# Reshaping a nanobody against acyl carrier protein

A methionine on a helix of bacterial acyl carrier protein stood out in this binding site: its flexible, nonpolar side chain met CDR1, CDR2 and CDR3 of the starting nanobody. The structures and changes in binding described here all came from computation, not measurement.

Target: MPHNPGQIFELLVQHTREVIPELEAHEFIPADSLKALGANSMDRADIIMMTMSAISLRCALIDLARAGNMGELAALMHEKLAHA

Starting nanobody: EVQLVESGGGLVQPGGSLRLSCAASRFTFSNYLMYWVRQAPGKGLEWVSEIFPRSGLKKYPDSVKGRFTISRDNAKNTLYLQMNSLRPEDTAVYYCAAYYVAIDDDGKVTQKNYRGQGTLVTVSS

Here is the predicted structure of the unmutated complex.
């Protein structure tokens, strides 16, 4: 697949800025969590679904919910793409 | 009860245009991902378009990209689908649909999905 974990992380960042414009200037690192950045429960779902759509990933959201930060989320999404 | 009522369907010639509307009520419209699906005679449901609640991001499959435009008016609780350059293969019942999803701090996922009764679009010479 053309989407590696780094590329997926960058898409998560892009979509986070779209959903939460206040974070436009924030410098994102893999250890950032969407919760700590101020994403409410709907924001988190939006960001994840926008990213899933961008990489053509189809999986249950519960399988991604275990990620503790954005880096882990990107790695999980990559893992699910490899086994899709 | 959640209510989604489609309108604007009808008979149109190939190459023509139609604008579908979906009046939504009894839920917080601005929190929902809104989308259109269609069912051609004897076929399964085909996803046609979606629009995300906060970002307003719009997505289309290749079959309609460039011809269809989804939009929403949160003040009027209304979803639209502008369909241009219609083809006979676009003939279908078109359904308005609403999808809510939230992922809480514990990772618990809440999902709700609703669909209207549909409006018929016939593209025929």
């Amino acid at each position: 697949m053309p989407h590696n974990p780094g590329q997926i992380f960058e898409l998560l960042v892009q979509h986070t800025r779209e959903v939460i414009p206040e974070l436009e200037a924030h410098e994102f690192i893999p250890a950032d969590s969407l919760k700590a950045l101020g994403a409410n429960s709907m924001d988190r779902a939006d960001i994840i679904m926008m990213t899933m759509s961008a990489i053509s990933l189809r999986c249950a959201l519960i399988d991604l919910a275990r990620a503790g930060n954005m880096g882990e989320l990107a790695a999980l999404m990559h893992e699910k793409l490899a086994h899709a | 009860e959640v209510q989604l009522v489609e309108s604007g369907g009808g008979l149109v010639q190939p190459g023509g245009s139609l604008r579908l509307s979906c009046a939504a009520s009894r839920f917080t419209f601005s929190n929902y991902l809104m989308y259109w699906v269609r069912q051609a005679p004897g076929k399964g449901l085909e996803w046609v378009s979606e629009i995300f609640p906060r970002s307003g991001l719009k997505k289309y499959p290749d079959s309609v990209k460039g011809r269809f435009t989804i939009s929403r008016d949160n003040a009027k609780n209304t979803l639209y689908l502008q369909m241009n350059s219609l083809r006979p293969e676009d003939t279908a019942v078109y359904y308005c649909a609403a999808y809510y999803v939230a992922i809480d701090d514990d990772g618990k996922v809440t999902q709700k999905n609703y669909r209207g009764q549909g409006t018929l679009v016939t593209v025929s010479s």

Numbering runs sequentially along each chain, without an antibody scheme. That methionine, target M42, lay against binder N31, R54 and Y100. Target M49 and M50 offered further nonpolar surface, while target D43, D46, K35 and R44 supplied charges. Each step mutated the incumbent, the best design up to that point.

## Step 1: F52R + I103L + N113D

Predicted binding deteriorated after F52R + I103L + N113D, and the starting design stayed. Binder F52 had rested on target M49 and M50; arginine instead formed a salt bridge with target D46, and binder R54 lost hold of target M42. Binder L103 kept the isoleucine's contacts, and position 113 had no stable partner either way. Lost methionine packing was a plausible cause, though no mutation was isolated.

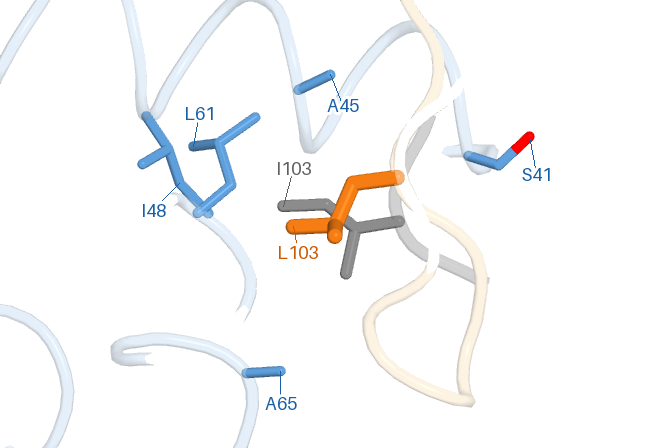
Binder I103L is shown with target S41, A45, I48, L61 and A65, with the old side chain gray, the new one orange and target residues blue. Here and below, any dashes link polar atoms that lie close in one sampled model; the discussion ignores those that don't recur across predictions.

## Step 2: Q111E

The Q111E variant paralleled the incumbent in predicted binding and was not adopted. Binder Q111 had no lasting contact, and glutamate only grazed target L61. A charge so peripheral apparently mattered little.

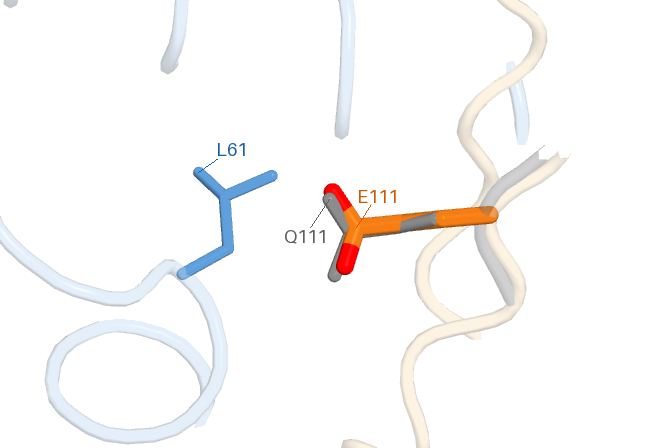
Binder Q111E is shown beside target L61.

## Step 3: V101I

The sequence containing V101I was predicted to bind far more loosely and was dropped. Binder V101 had sat against target A45 and M49; with isoleucine, the nanobody could not be placed reliably. Isoleucine is only a methylene larger, which suggested little spare room against this helix.

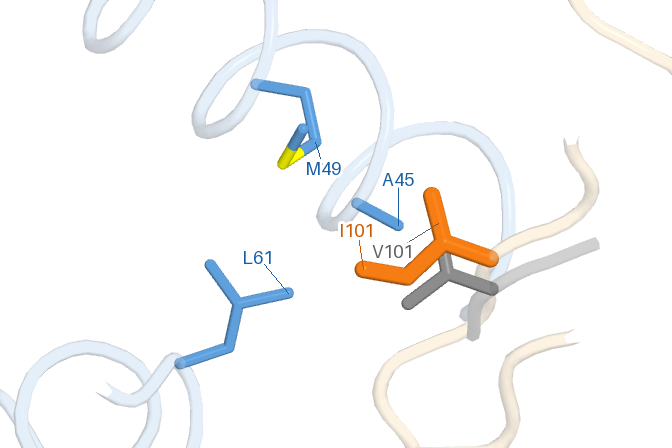
Binder V101I is shown with target A45, M49 and L61.

## Step 4: F52T

Following F52T, the modelled complex was much less stable, so phenylalanine stayed. Its ring had covered target M49 and M50, and the variant gave no dependable structure. Methionines pack well against aromatic rings, a surface that small, polar threonine probably could not replace.

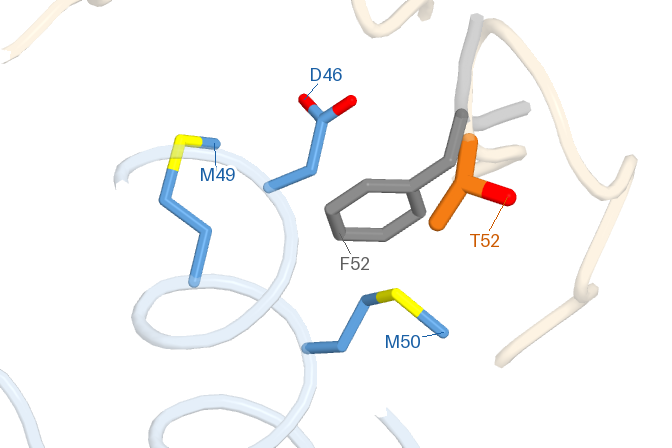
Binder F52T is shown with target D46, M49 and M50.

## Step 5: R54E + S55N + I103W

With R54E + S55N + I103W in place, the nanobody was expected to bind far worse, and the incumbent stood. Binder R54 had paired with target D43 and D46, binder S55 had touched target M50, and binder I103 had lain on target A45. No convincing arrangement emerged for the variant. Glutamate facing aspartates could have been repelled, and tryptophan could have crowded the helix, but their effects were not separated.

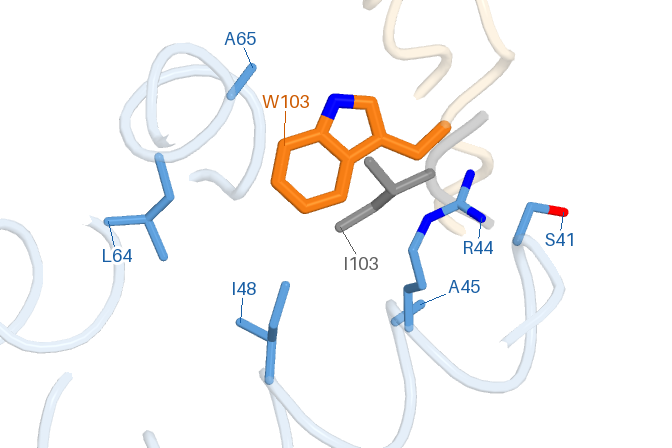
Binder I103W is shown with target S41, R44, A45, I48, L64 and A65.

## Step 6: A102H

With A102H applied, predicted binding was sharply reduced, and the mutation was discarded. Binder A102 had nestled against target S41, while the histidine variant's placement was uncertain. An imidazole ring probably did not fit where a methyl group had.

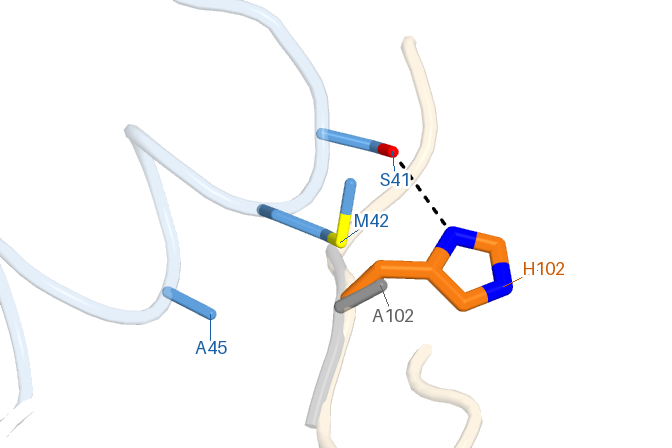
Binder A102H is shown with target S41, M42 and A45.

## Step 7: A102G + V109P + Q111P

Computed binding deteriorated greatly after A102G + V109P + Q111P, and none was kept. Binder A102 had met target S41, and binder V109 had covered target L61 and I62. The variant lacked a trustworthy binding mode. Glycine loosens a backbone, while proline restricts it and removes an amide hydrogen, so CDR3 may have lost its shape.

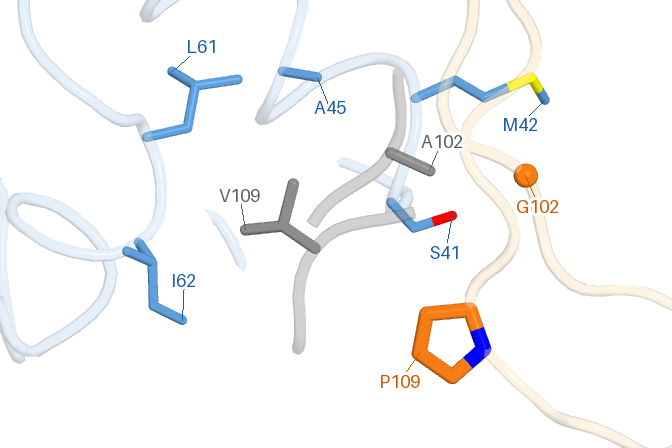
Binder V109P and A102G, laid onto the earlier design's pose, are shown with target S41, M42, A45, L61 and I62.

## Step 8: S55L

The S55L variant outperformed the incumbent in predicted binding and replaced it. Binder S55 had reached only target M50; leucine also reached target E18 and V19. Burying more nonpolar surface apparently outweighed the losses nearby: binder P53 left target D46, and binder R54 gave up its salt bridge to target D43 and its hydrogen bond to the target M42 backbone.

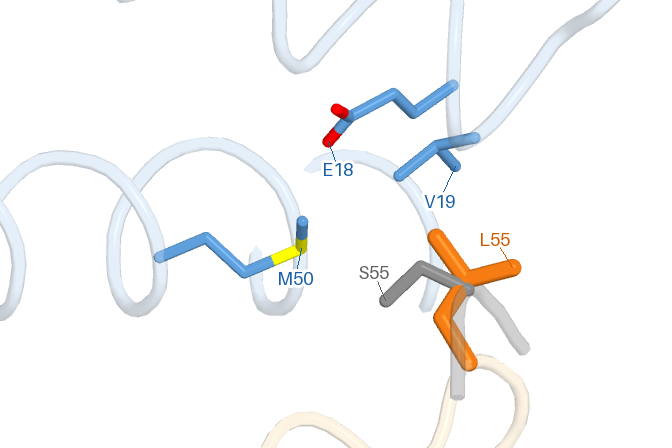
Binder S55L is shown with target E18, V19 and M50.

## Step 9: L55I + V101I + V109Y

The sequence containing L55I + V101I + V109Y was predicted to bind more loosely and was set aside. Binder I55 kept the leucine's partners, while position 101 shifted from target A45 and L61 to M49 and L64. Binder Y109 left target L61, lay against I62, D63 and A65, and hydrogen-bonded to the backbone of I62 and D63.

Despite added packing elsewhere, binder N31 lost target M42, and target S41 lost both its contact with binder A102 and its backbone hydrogen bond with binder I103. The larger side chains may have displaced CDR3.

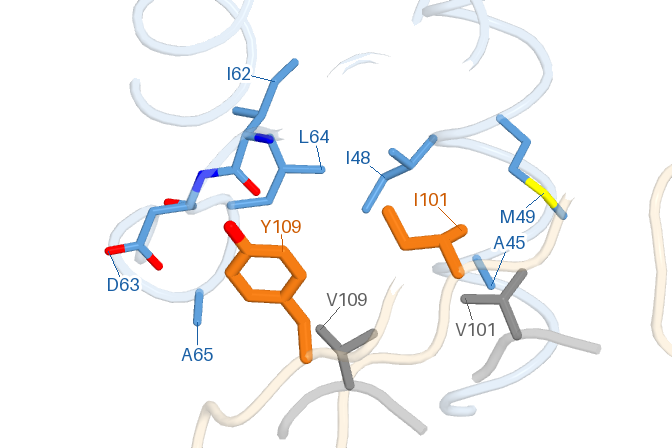
Binder V109Y and V101I are shown with target A45, M49, I62, D63, L64 and A65.

## Step 10: Y100Q + V109R

Following Y100Q + V109R, the modelled complex was far less stable, and the incumbent remained. Binder Y100 had leaned on target M42, and binder V109 on target L61 and I62. The new contacts could not be established, but polar replacements plausibly suited these greasy partners poorly.

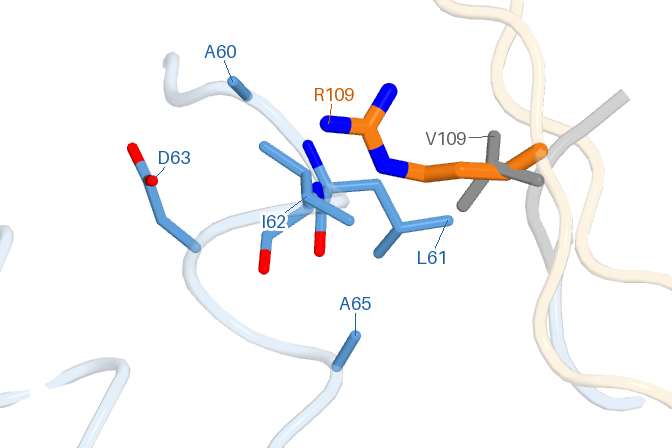
Binder V109R is shown with target A60, L61, I62, D63 and A65.

## Step 11: V101A

With V101A in place, the nanobody was expected to bind about as well, and the incumbent was unchanged. Valine had touched target A45 and L61, whereas alanine touched M49. Binder I103 gained target A65, and binder R54 slipped off target M42. Shrinking position 101 seemed easier to accommodate than enlarging it.

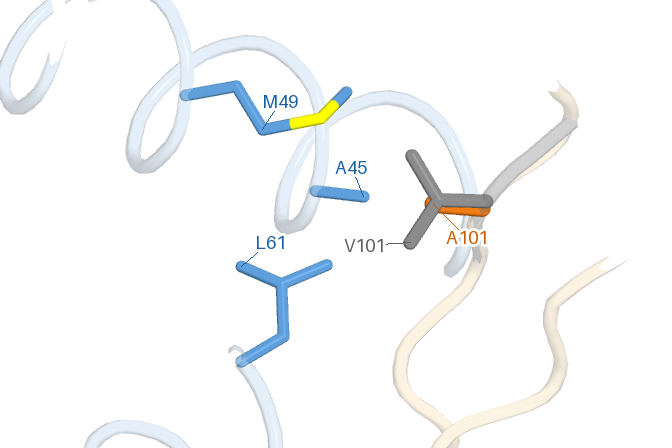
Binder V101A is shown with target A45, M49 and L61.

## Step 12: L55M + I103F + D105Q

With L55M + I103F + D105Q applied, computed binding was greatly reduced, and the set was rejected. Binder L55 had covered target E18, V19 and M50, binder I103 had pressed on target R44 and A45, and binder D105 had formed a salt bridge with R44. The variant's geometry was unresolved. Losing that charge pair or adding a ring at 103 could each have contributed.

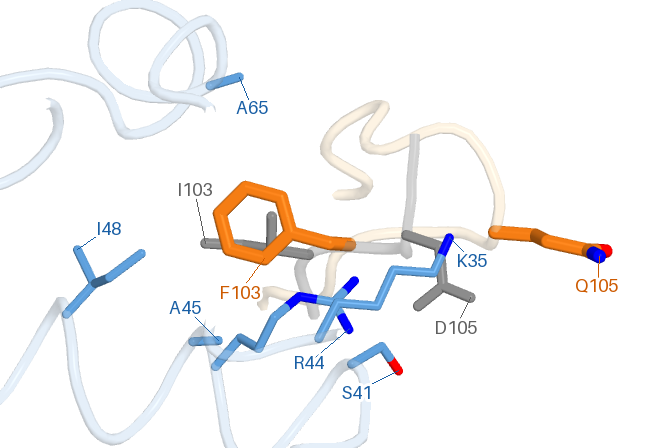
Binder I103F and D105Q are shown with target K35, S41, R44, A45, I48 and A65.

## Step 13: Y100D + V109L

Predicted binding deteriorated severely after Y100D + V109L, so neither was retained. Binder Y100 had contacted target M42, and binder V109 target L61 and I62, but no reliable complex showed what replaced those contacts. Trading a ring for a charge beside methionine was the likelier problem, although leucine might also have fitted badly.

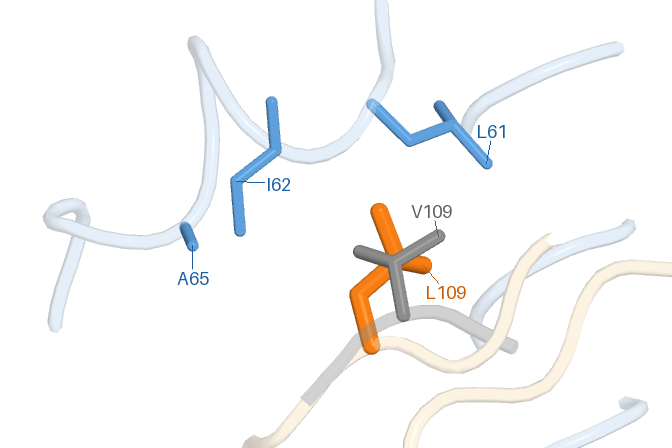
Binder V109L is shown with target L61, I62 and A65.

## Step 14: L55V + Y100F

The L55V + Y100F variant surpassed the incumbent in modelled binding, and both mutations were carried forward. Binder V55 held target V19 and M50 but not E18, binder F100 stayed on target M42, and binder I103 lost its packing against target R44. Removing the tyrosine hydroxyl may have suited the methionine, but the contacts did not explain the gain.

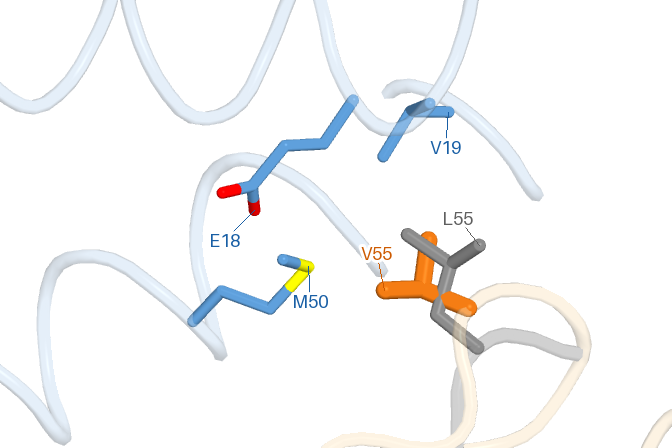
Binder L55V is shown with target E18, V19 and M50.

## Step 15: K59G + V101A + K112E

The sequence containing K59G + V101A + K112E was predicted to bind more tightly and became the incumbent. Binder K59 had brushed target S53; glycine made no lasting contact, but binder E50 now hydrogen-bonded to S53 and binder F52 packed against it. Position 101 again exchanged target A45 and L61 for M49, and binder I103 regained its packing on target R44. Position 112 had no regular partner before or after.

Since V101A alone had been neutral in an earlier background, the lysine replacements or the combination probably mattered, perhaps by clearing access to target S53.

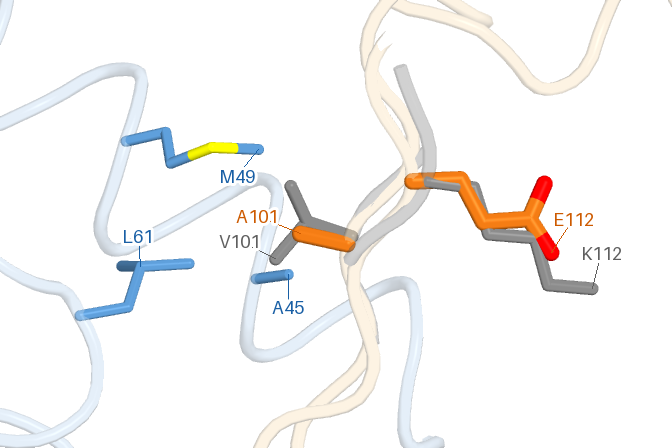
Binder V101A and K112E are shown with target A45, M49 and L61.

## Step 16: R54Y

Following R54Y, the computed complex was less stable, and arginine stayed. Binder R54 had lain along target M42 and formed a salt bridge with target D46; tyrosine only skimmed them. New packing of binder A102 against M42 apparently did not compensate. Arginine seemed to suit this spot by offering both an aliphatic stem and a positive tip.

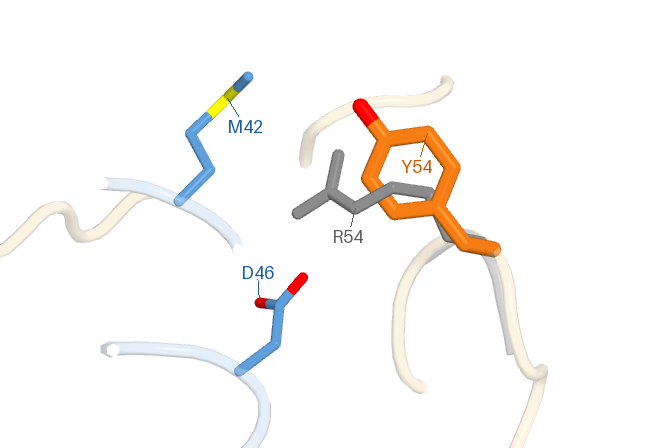
Binder R54Y is shown with target M42 and D46.

## Step 17: V55S + A102G + V109P

With V55S + A102G + V109P in place, the nanobody was expected to bind much worse, and the incumbent held. In that incumbent, binder V55 touched target E18, V19 and M50, binder A102 met target S41, and binder V109 covered target L61 and I62. The variant could not be positioned with confidence. Serine probably surrendered nonpolar packing, while the other mutations, shared with step 7, may have disturbed CDR3.

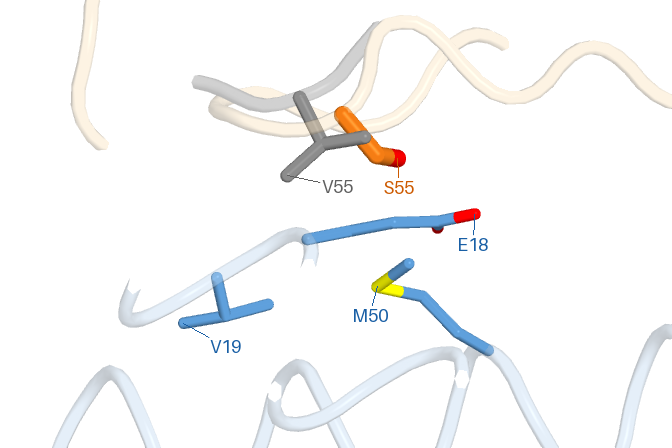
Binder V55S is shown with target E18, V19 and M50.

## The final design: S55V + K59G + Y100F + V101A + K112E

The best design came from step 15. Its predicted binding was far better than that of the start, and its interface was modelled with confidence.

Final nanobody: EVQLVESGGGLVQPGGSLRLSCAASRFTFSNYLMYWVRQAPGKGLEWVSEIFPRVGLKGYPDSVKGRFTISRDNAKNTLYLQMNSLRPEDTAVYYCAAYFAAIDDDGKVTQENYRGQGTLVTVSS

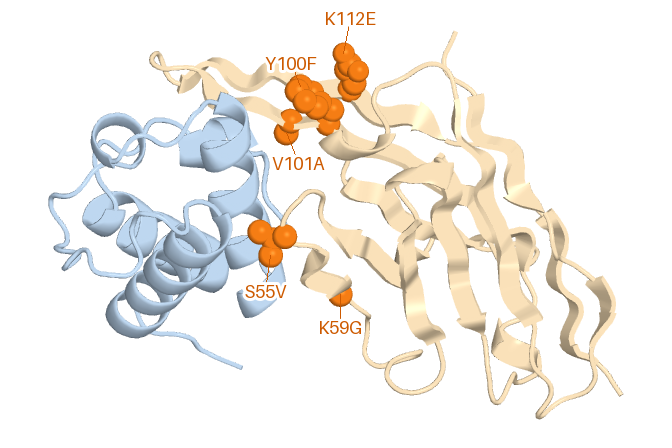
The whole final complex is shown with the target pale blue, the binder pale orange and side chains that differ from the start as orange spheres.

## What this target wanted from a binder

The predictions favored nonpolar cover for the target's methionines: an aromatic ring at binder 52 over M49 and M50, another at binder 100 beside M42, and leucine or valine at binder 55 spanning target V19 and M50. Around that core, the favored design paired binder R54 with target D46, binder D105 with target R44, and binder E50 with target S53.

In CDR3, the predictions favored compact side chains: alanine or valine at 101, alanine at 102, and valine at 109 against target L61 and I62. Binder I103 lay on target A45, its backbone hydrogen-bonded to target S41 and R44.

The predictions argued against added bulk at binder 101 or 102, and against losing the ring at 52 or the arginine at 54. Aromatics at 103, a neutral 105, strongly polar residues at 100 or 109, and new glycines or prolines in CDR3 also fared poorly, though these were tried only in combination.